The target was a DinB family protein, or possibly one domain of it. Its site lay mostly on helices, where alanines, leucines and a tyrosine formed a nonpolar surface accompanied by several charged side chains.

Target sequence: MDTDALRQAYEALLDAAATMAGQPTAPPPGEWDADEILAHLALVDAATLALGYAIAAGSLASYDNRVSQDCSTLRRTIDRAGGNAGLRDRIRRQGDALCTLAGHVLRPVELDTPVPTLLVSGDTVLVDQPVPMRDIVTGLATDHLPRHTAQLLALAA

Starting minibinder, 63 residues: MTPDEVLDFLLSRPSPEEIADLVRRNPQYAAPVADFVGQGLAAGDPTEEDIEEFRRRLRSIRQ

The binder's second helix made most of the initial contacts. Pro16 rested on target Ala97 and Thr100, while Ile19, Ala20 and Val23 gathered around target Tyr53, and Glu17 and Arg24 made polar contacts with target His104, Val105 and Glu110. From the third helix, Ala34 met target Ala50 and Val37 met Tyr53. From the fourth, Asp50 paired with target Arg80.

All structures and binding outcomes here are predictions from modeled interfaces, not measurements. Each design was made from, and compared with, the best one so far, called the template.

The first substitution, L41G, removed a binder loop side chain that grazed target Arg80. Predicted affinity was essentially unchanged, and the template was kept. Gly41 had no steady contact, and binder Glu17 lost its hydrogen bond to target His104, suggesting that neither interaction was decisive.

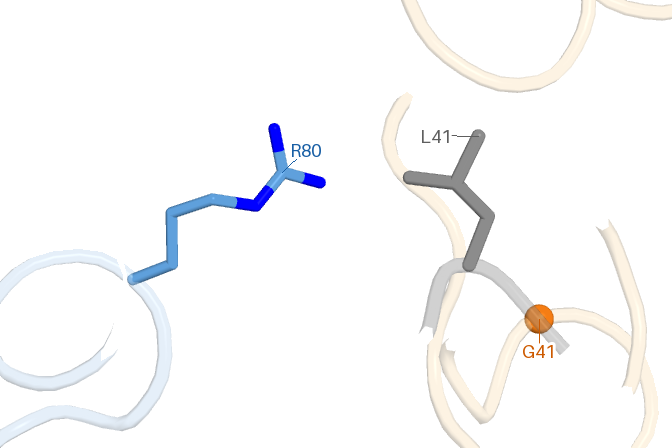
L41G beside target Arg80, with the old side chain in gray, the new residue in orange and the target in blue. In every panel, a dashed line is a polar contact in that particular model; the description keeps to bonds found in a majority of the models.

D50E lengthened the fourth-helix aspartate that formed a salt bridge with target Arg80. The design outperformed the template in silico and replaced it. Glu50 kept the same bridge, and its extra methylene group may have let the carboxylate meet the arginine in a more comfortable geometry.

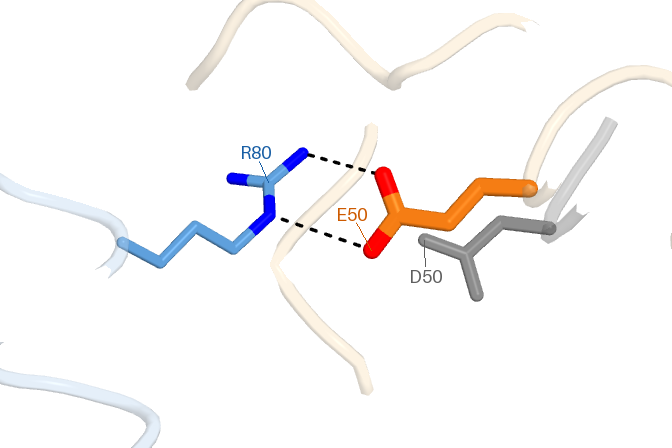
D50E with target Arg80.

A20I, A30W and A34E were made together. Binder Ala20 had rested on target Tyr53, Ala30 had skimmed Ala57 and Ser59, and Ala34 had lain against Ala50. Predicted affinity decreased sharply. Ile20 reached target Tyr53, Ala56, Leu101 and Val105, and Trp30 met Ser59, but Glu34 made only faint contact, and binder Arg24 lost its hydrogen bond to the target Val105 backbone. Crowding or a charge beside nonpolar surface could have been responsible, although no single substitution could be blamed.

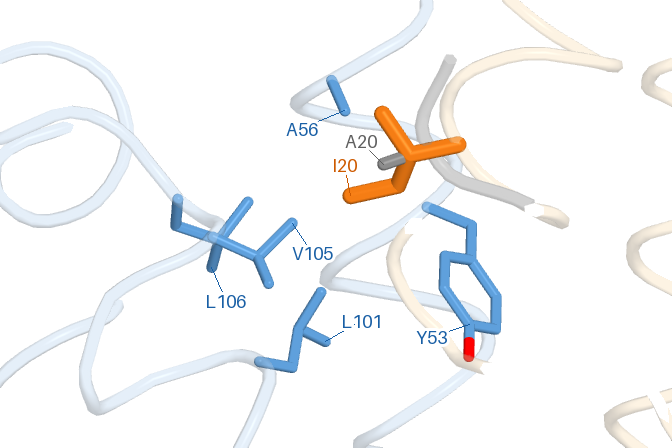
A20I among target Tyr53, Ala56, Leu101, Val105 and Leu106.

G40A added a methyl group to a loop glycine in marginal contact with target Ala46, Arg80, Arg90 and Gln94. The calculation had no clear preference, so glycine stayed. Ala40 brushed only Arg80, and binder Val23 gained packing against target Tyr53. The methyl apparently found no pocket to fill.

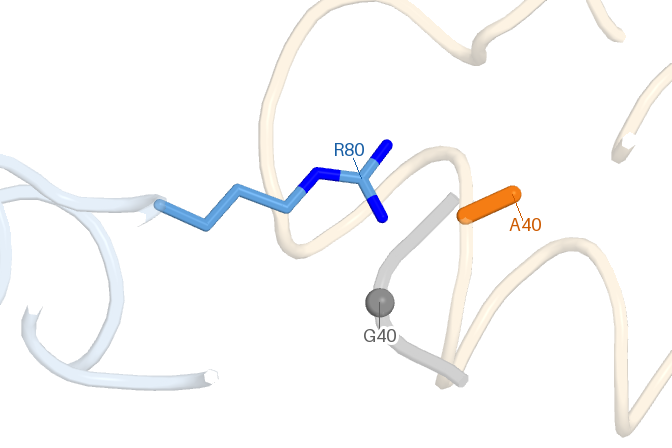
G40A near target Arg80, with the old binder superimposed on the new pose.

P46G replaced a loop proline that lightly touched target Arg80. This design performed on a par with the template in silico and was set aside. Gly46 had no lasting contact, but binder Ala43 now met target Arg90, and binder Asp45 formed a salt bridge with target Arg93. The cost of ordering a more flexible loop may have offset these gains.

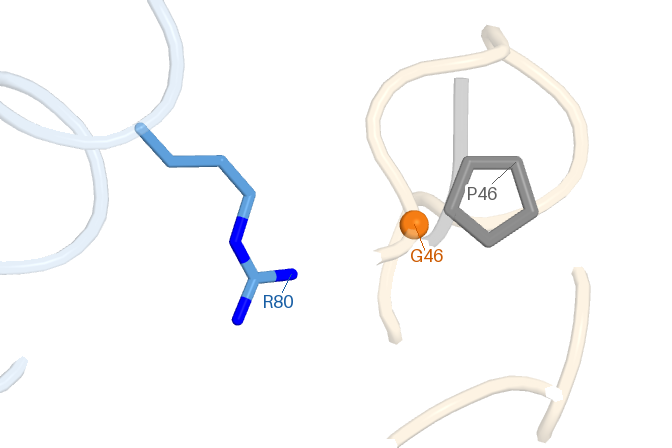
P46G and target Arg80.

A43L enlarged a loop alanine that lay against target Gln94 and made a backbone hydrogen bond to target Arg93. Predicted affinity held about level, leaving the template in place. Leu43 preserved both interactions and added packing on Arg93, perhaps too exposed to solvent to be worth much.

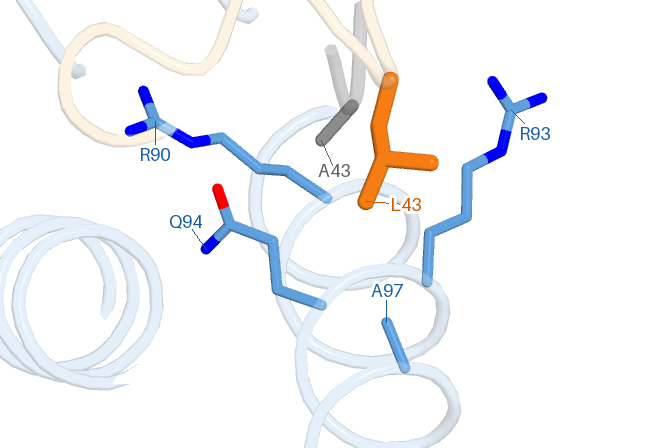
A43L with target Arg90, Arg93, Gln94 and Ala97.

L41I exchanged the loop leucine near target Arg80 for its isomer. The calculation disfavored the change. Ile41 made only glancing contact, now with target Arg93. Since glycine had been tolerated here, the loss of leucine was an unlikely cause; isoleucine's branching next to the backbone may instead have constrained the loop.

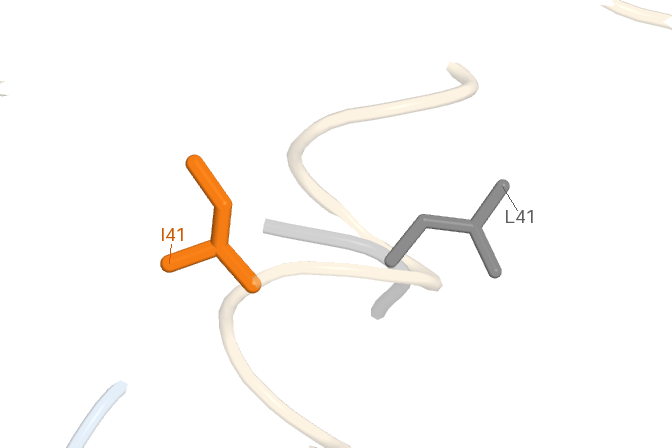
L41I, with the old binder overlaid on the new pose and no target residue close enough to draw.

E50P put proline in place of the glutamate paired with target Arg80. Predicted affinity was lower. Pro50 scarcely reached the arginine, and the salt bridge was gone. Proline also lacks the amide hydrogen used in helical hydrogen bonding, so both lost charge and a disturbed helix were plausible causes.

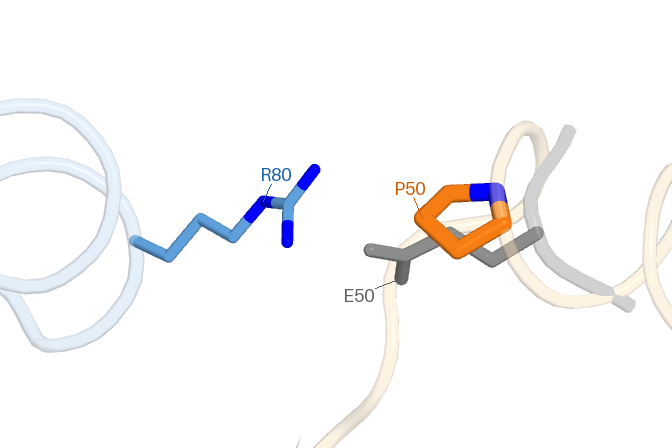
E50P beside target Arg80.

Another design combined R24W, T47E and E50W. Binder Arg24 had lain against target Ala56 and the like-charged Arg107, hydrogen-bonded to the Val105 backbone and formed a salt bridge with Glu110. Binder Thr47 had grazed target Arg80, the partner of Glu50. The combination was strongly disfavored by the calculation. The binder could not be placed reliably, so no new contacts could be read. Removing salt bridges from separate helices at once was a likely cause, though the individual effects were unresolved.

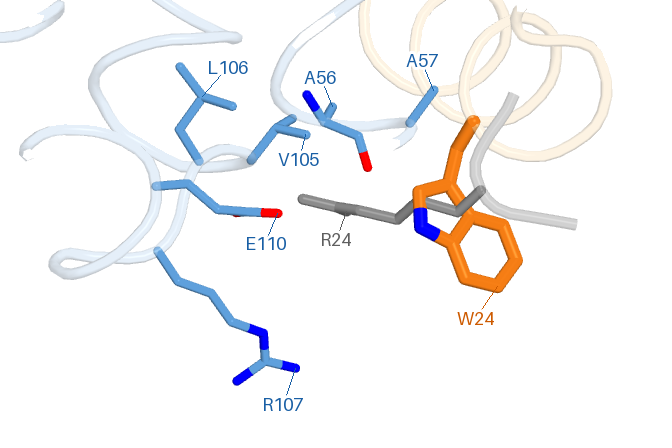
R24W with target Ala56, Val105, Arg107, Glu110 and their neighbors.

A34G, A43E and E50P altered the binder alanine on target Ala50, the alanine at target Arg93 and Gln94, and the glutamate bridged to target Arg80. The design underperformed in silico. Gly34 only skimmed target Ala50 and Tyr53, Glu43 leaned on Arg93 without a salt bridge, and Pro50 had no steady partner. E50P had been unfavorable alone and might have sufficed to explain the result.

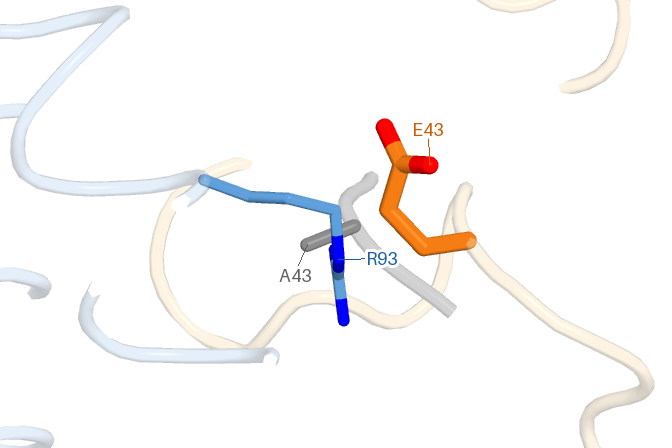
A43E near target Arg93, with the old binder superimposed on the new pose.

P16L replaced the second-helix proline seated on target Ala97 and Thr100. The substitution was predicted to destabilize the complex. Leu16 touched the same residues, so the contacts did not explain the loss. The compact, rigid ring may have fitted this surface better or helped set the local backbone.

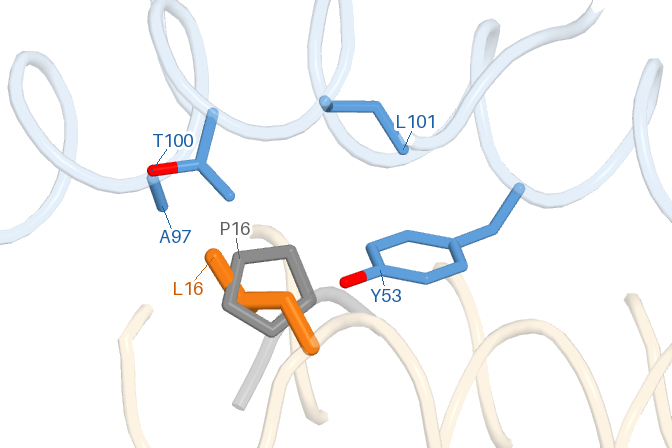
P16L among target Tyr53, Ala97, Thr100 and Leu101.

E50L placed a nonpolar side chain where glutamate had paired with target Arg80. Predicted affinity decreased. Leu50 made no persistent contact with the target. Because leucine suits helices well, this result pointed more directly than proline had to the value of the negative charge.

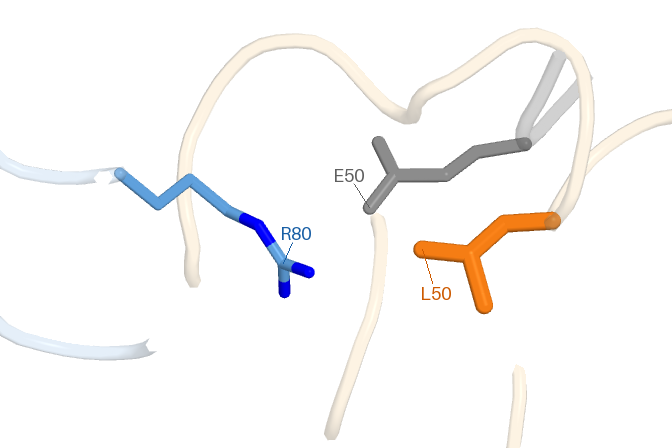
E50L and target Arg80.

R24E reversed the charge of the arginine that engaged target Ala56, Val105, Arg107 and Glu110. Predicted affinity was far lower. Glu24 still lay against Ala56, but it lost the hydrogen bond to the Val105 backbone and put its carboxylate near Glu110. An attraction had probably become a repulsion, and the nearby Arg107 provided no replacement salt bridge.

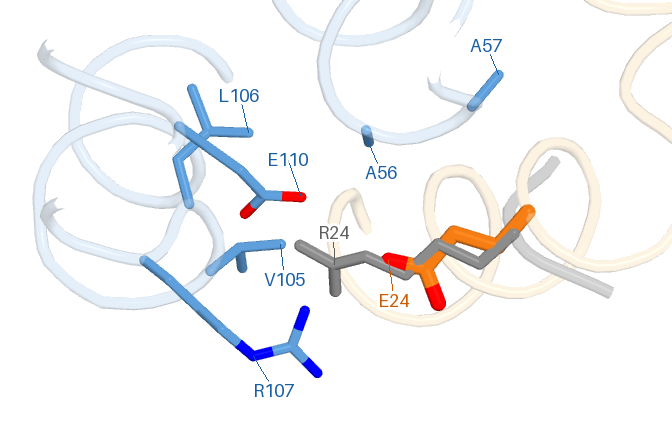
R24E with target Ala56, Ala57, Val105, Leu106, Arg107 and Glu110.

A42T changed a loop alanine that had no regular contact with the target, in a template still carrying only D50E. The calculation favored this design, and it became the template. Thr42 had no regular contact either, leaving the gain unexplained by the interface. An effect on loop conformation was one possibility.

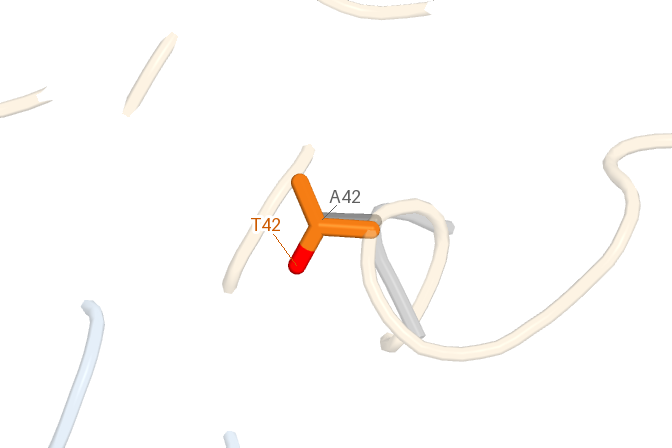
A42T, with no target residue near enough to be shown.

E17D, P27L and L41N came next as a group. Binder Glu17 had hydrogen-bonded to target His104 and rested on Val105, while Pro27 had brushed target Ala57 and Leu41 had brushed Arg80. Predicted affinity barely moved, and none was retained. Asp17 kept the glutamate's contacts, Leu27 settled against Ala57, and Asn41 hydrogen-bonded to Arg80. The additions may have been worth little, or gains and losses may have canceled.

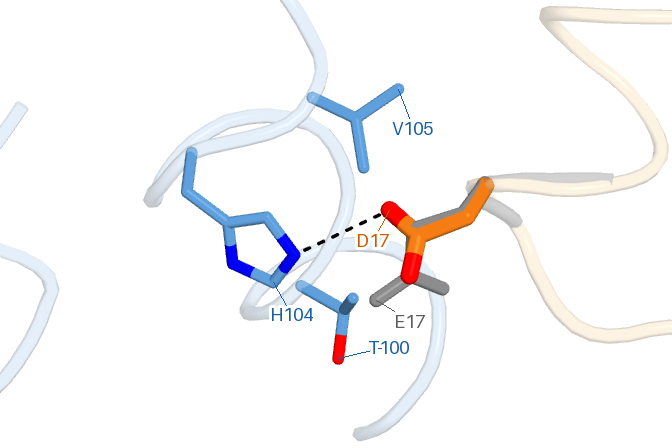
E17D beside target Thr100, His104 and Val105.

D35H, G38A and I61V were also combined. Of the original residues, only third-helix Gly38 touched the target, lightly, at Ala46 and Ala50. Predicted affinity increased, and all three entered the template. His35 and Val61 had no steady contacts, Ala38 added a faint one with target Arg90, and binder Val37 gained packing on target Ala50. Alanine may have steadied the helix, as it often does in place of glycine, but the credit belonged to the set.

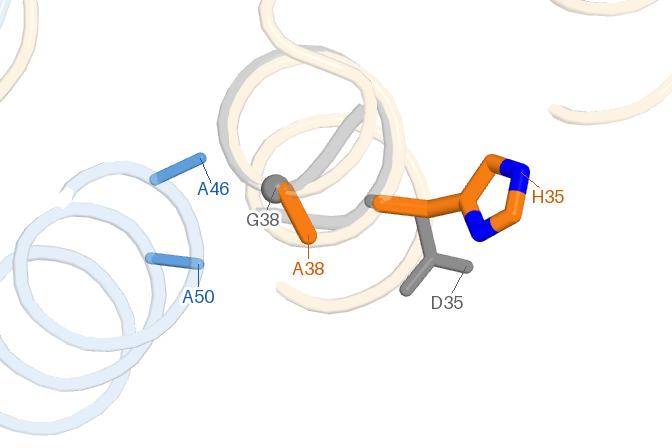
G38A and D35H with target Ala46 and Ala50.

P27D introduced an acid at the third-helix proline that grazed target Ala57. The change was predicted neither to stabilize nor to destabilize the complex appreciably, and proline stayed. Asp27 touched Ala57 just as lightly, consistent with a peripheral position.

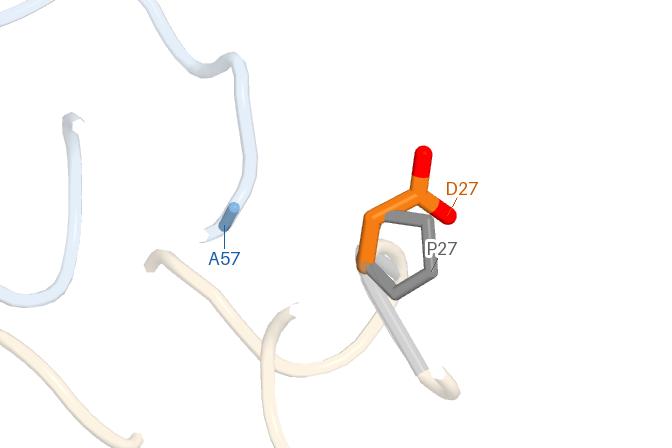
P27D near target Ala57.

The best design overall therefore carried D35H, G38A, A42T, D50E and I61V. It outperformed the starting binder in silico by a wide margin, and its interface was modeled with confidence.

Final sequence: MTPDEVLDFLLSRPSPEEIADLVRRNPQYAAPVAHFVAQGLTAGDPTEEEIEEFRRRLRSVRQ

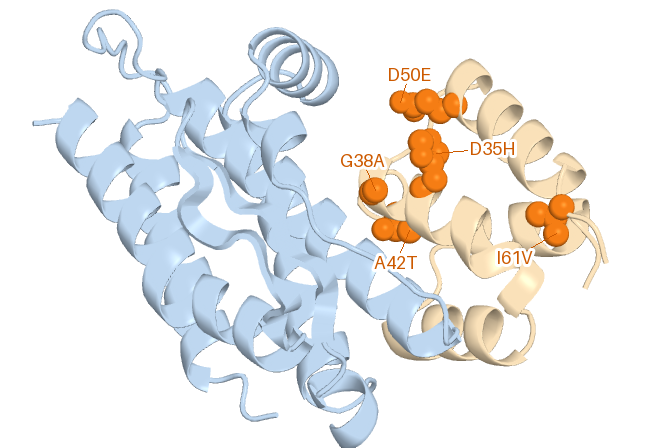
The final complex, with the target in pale blue, the binder in pale orange and the side chains that differ from the start as orange spheres.

The predictions favored a binder with a nonpolar center and well-matched charges around it. Binder Ile19, Ala20 and Val37 covered target Tyr53, Val37 also reached Leu49 and Ala50, and Val23 met Ala57, although none of these positions was varied alone. Against target Ala97 and Thr100, proline was preferred to leucine at position 16. The clearest preferences were for arginine at binder position 24, engaging target Glu110 and the Val105 backbone, and for an acid at position 50, glutamate over aspartate, opposite target Arg80. Binder Thr42 and the set of His35, Ala38 and Val61 were also favored, despite little direct contact.

The calculations argued against an acid at binder position 24, proline or leucine at 50, isoleucine at 41, and the combination of bulk at 20 and 30 with charge at 34. Extra contacts at positions 27, 41 and 43 brought no clear predicted gain in the designs tried. The favored course was to preserve the compact packing and the salt bridges at positions 24 and 50 while adjusting the helix and loop residues around them.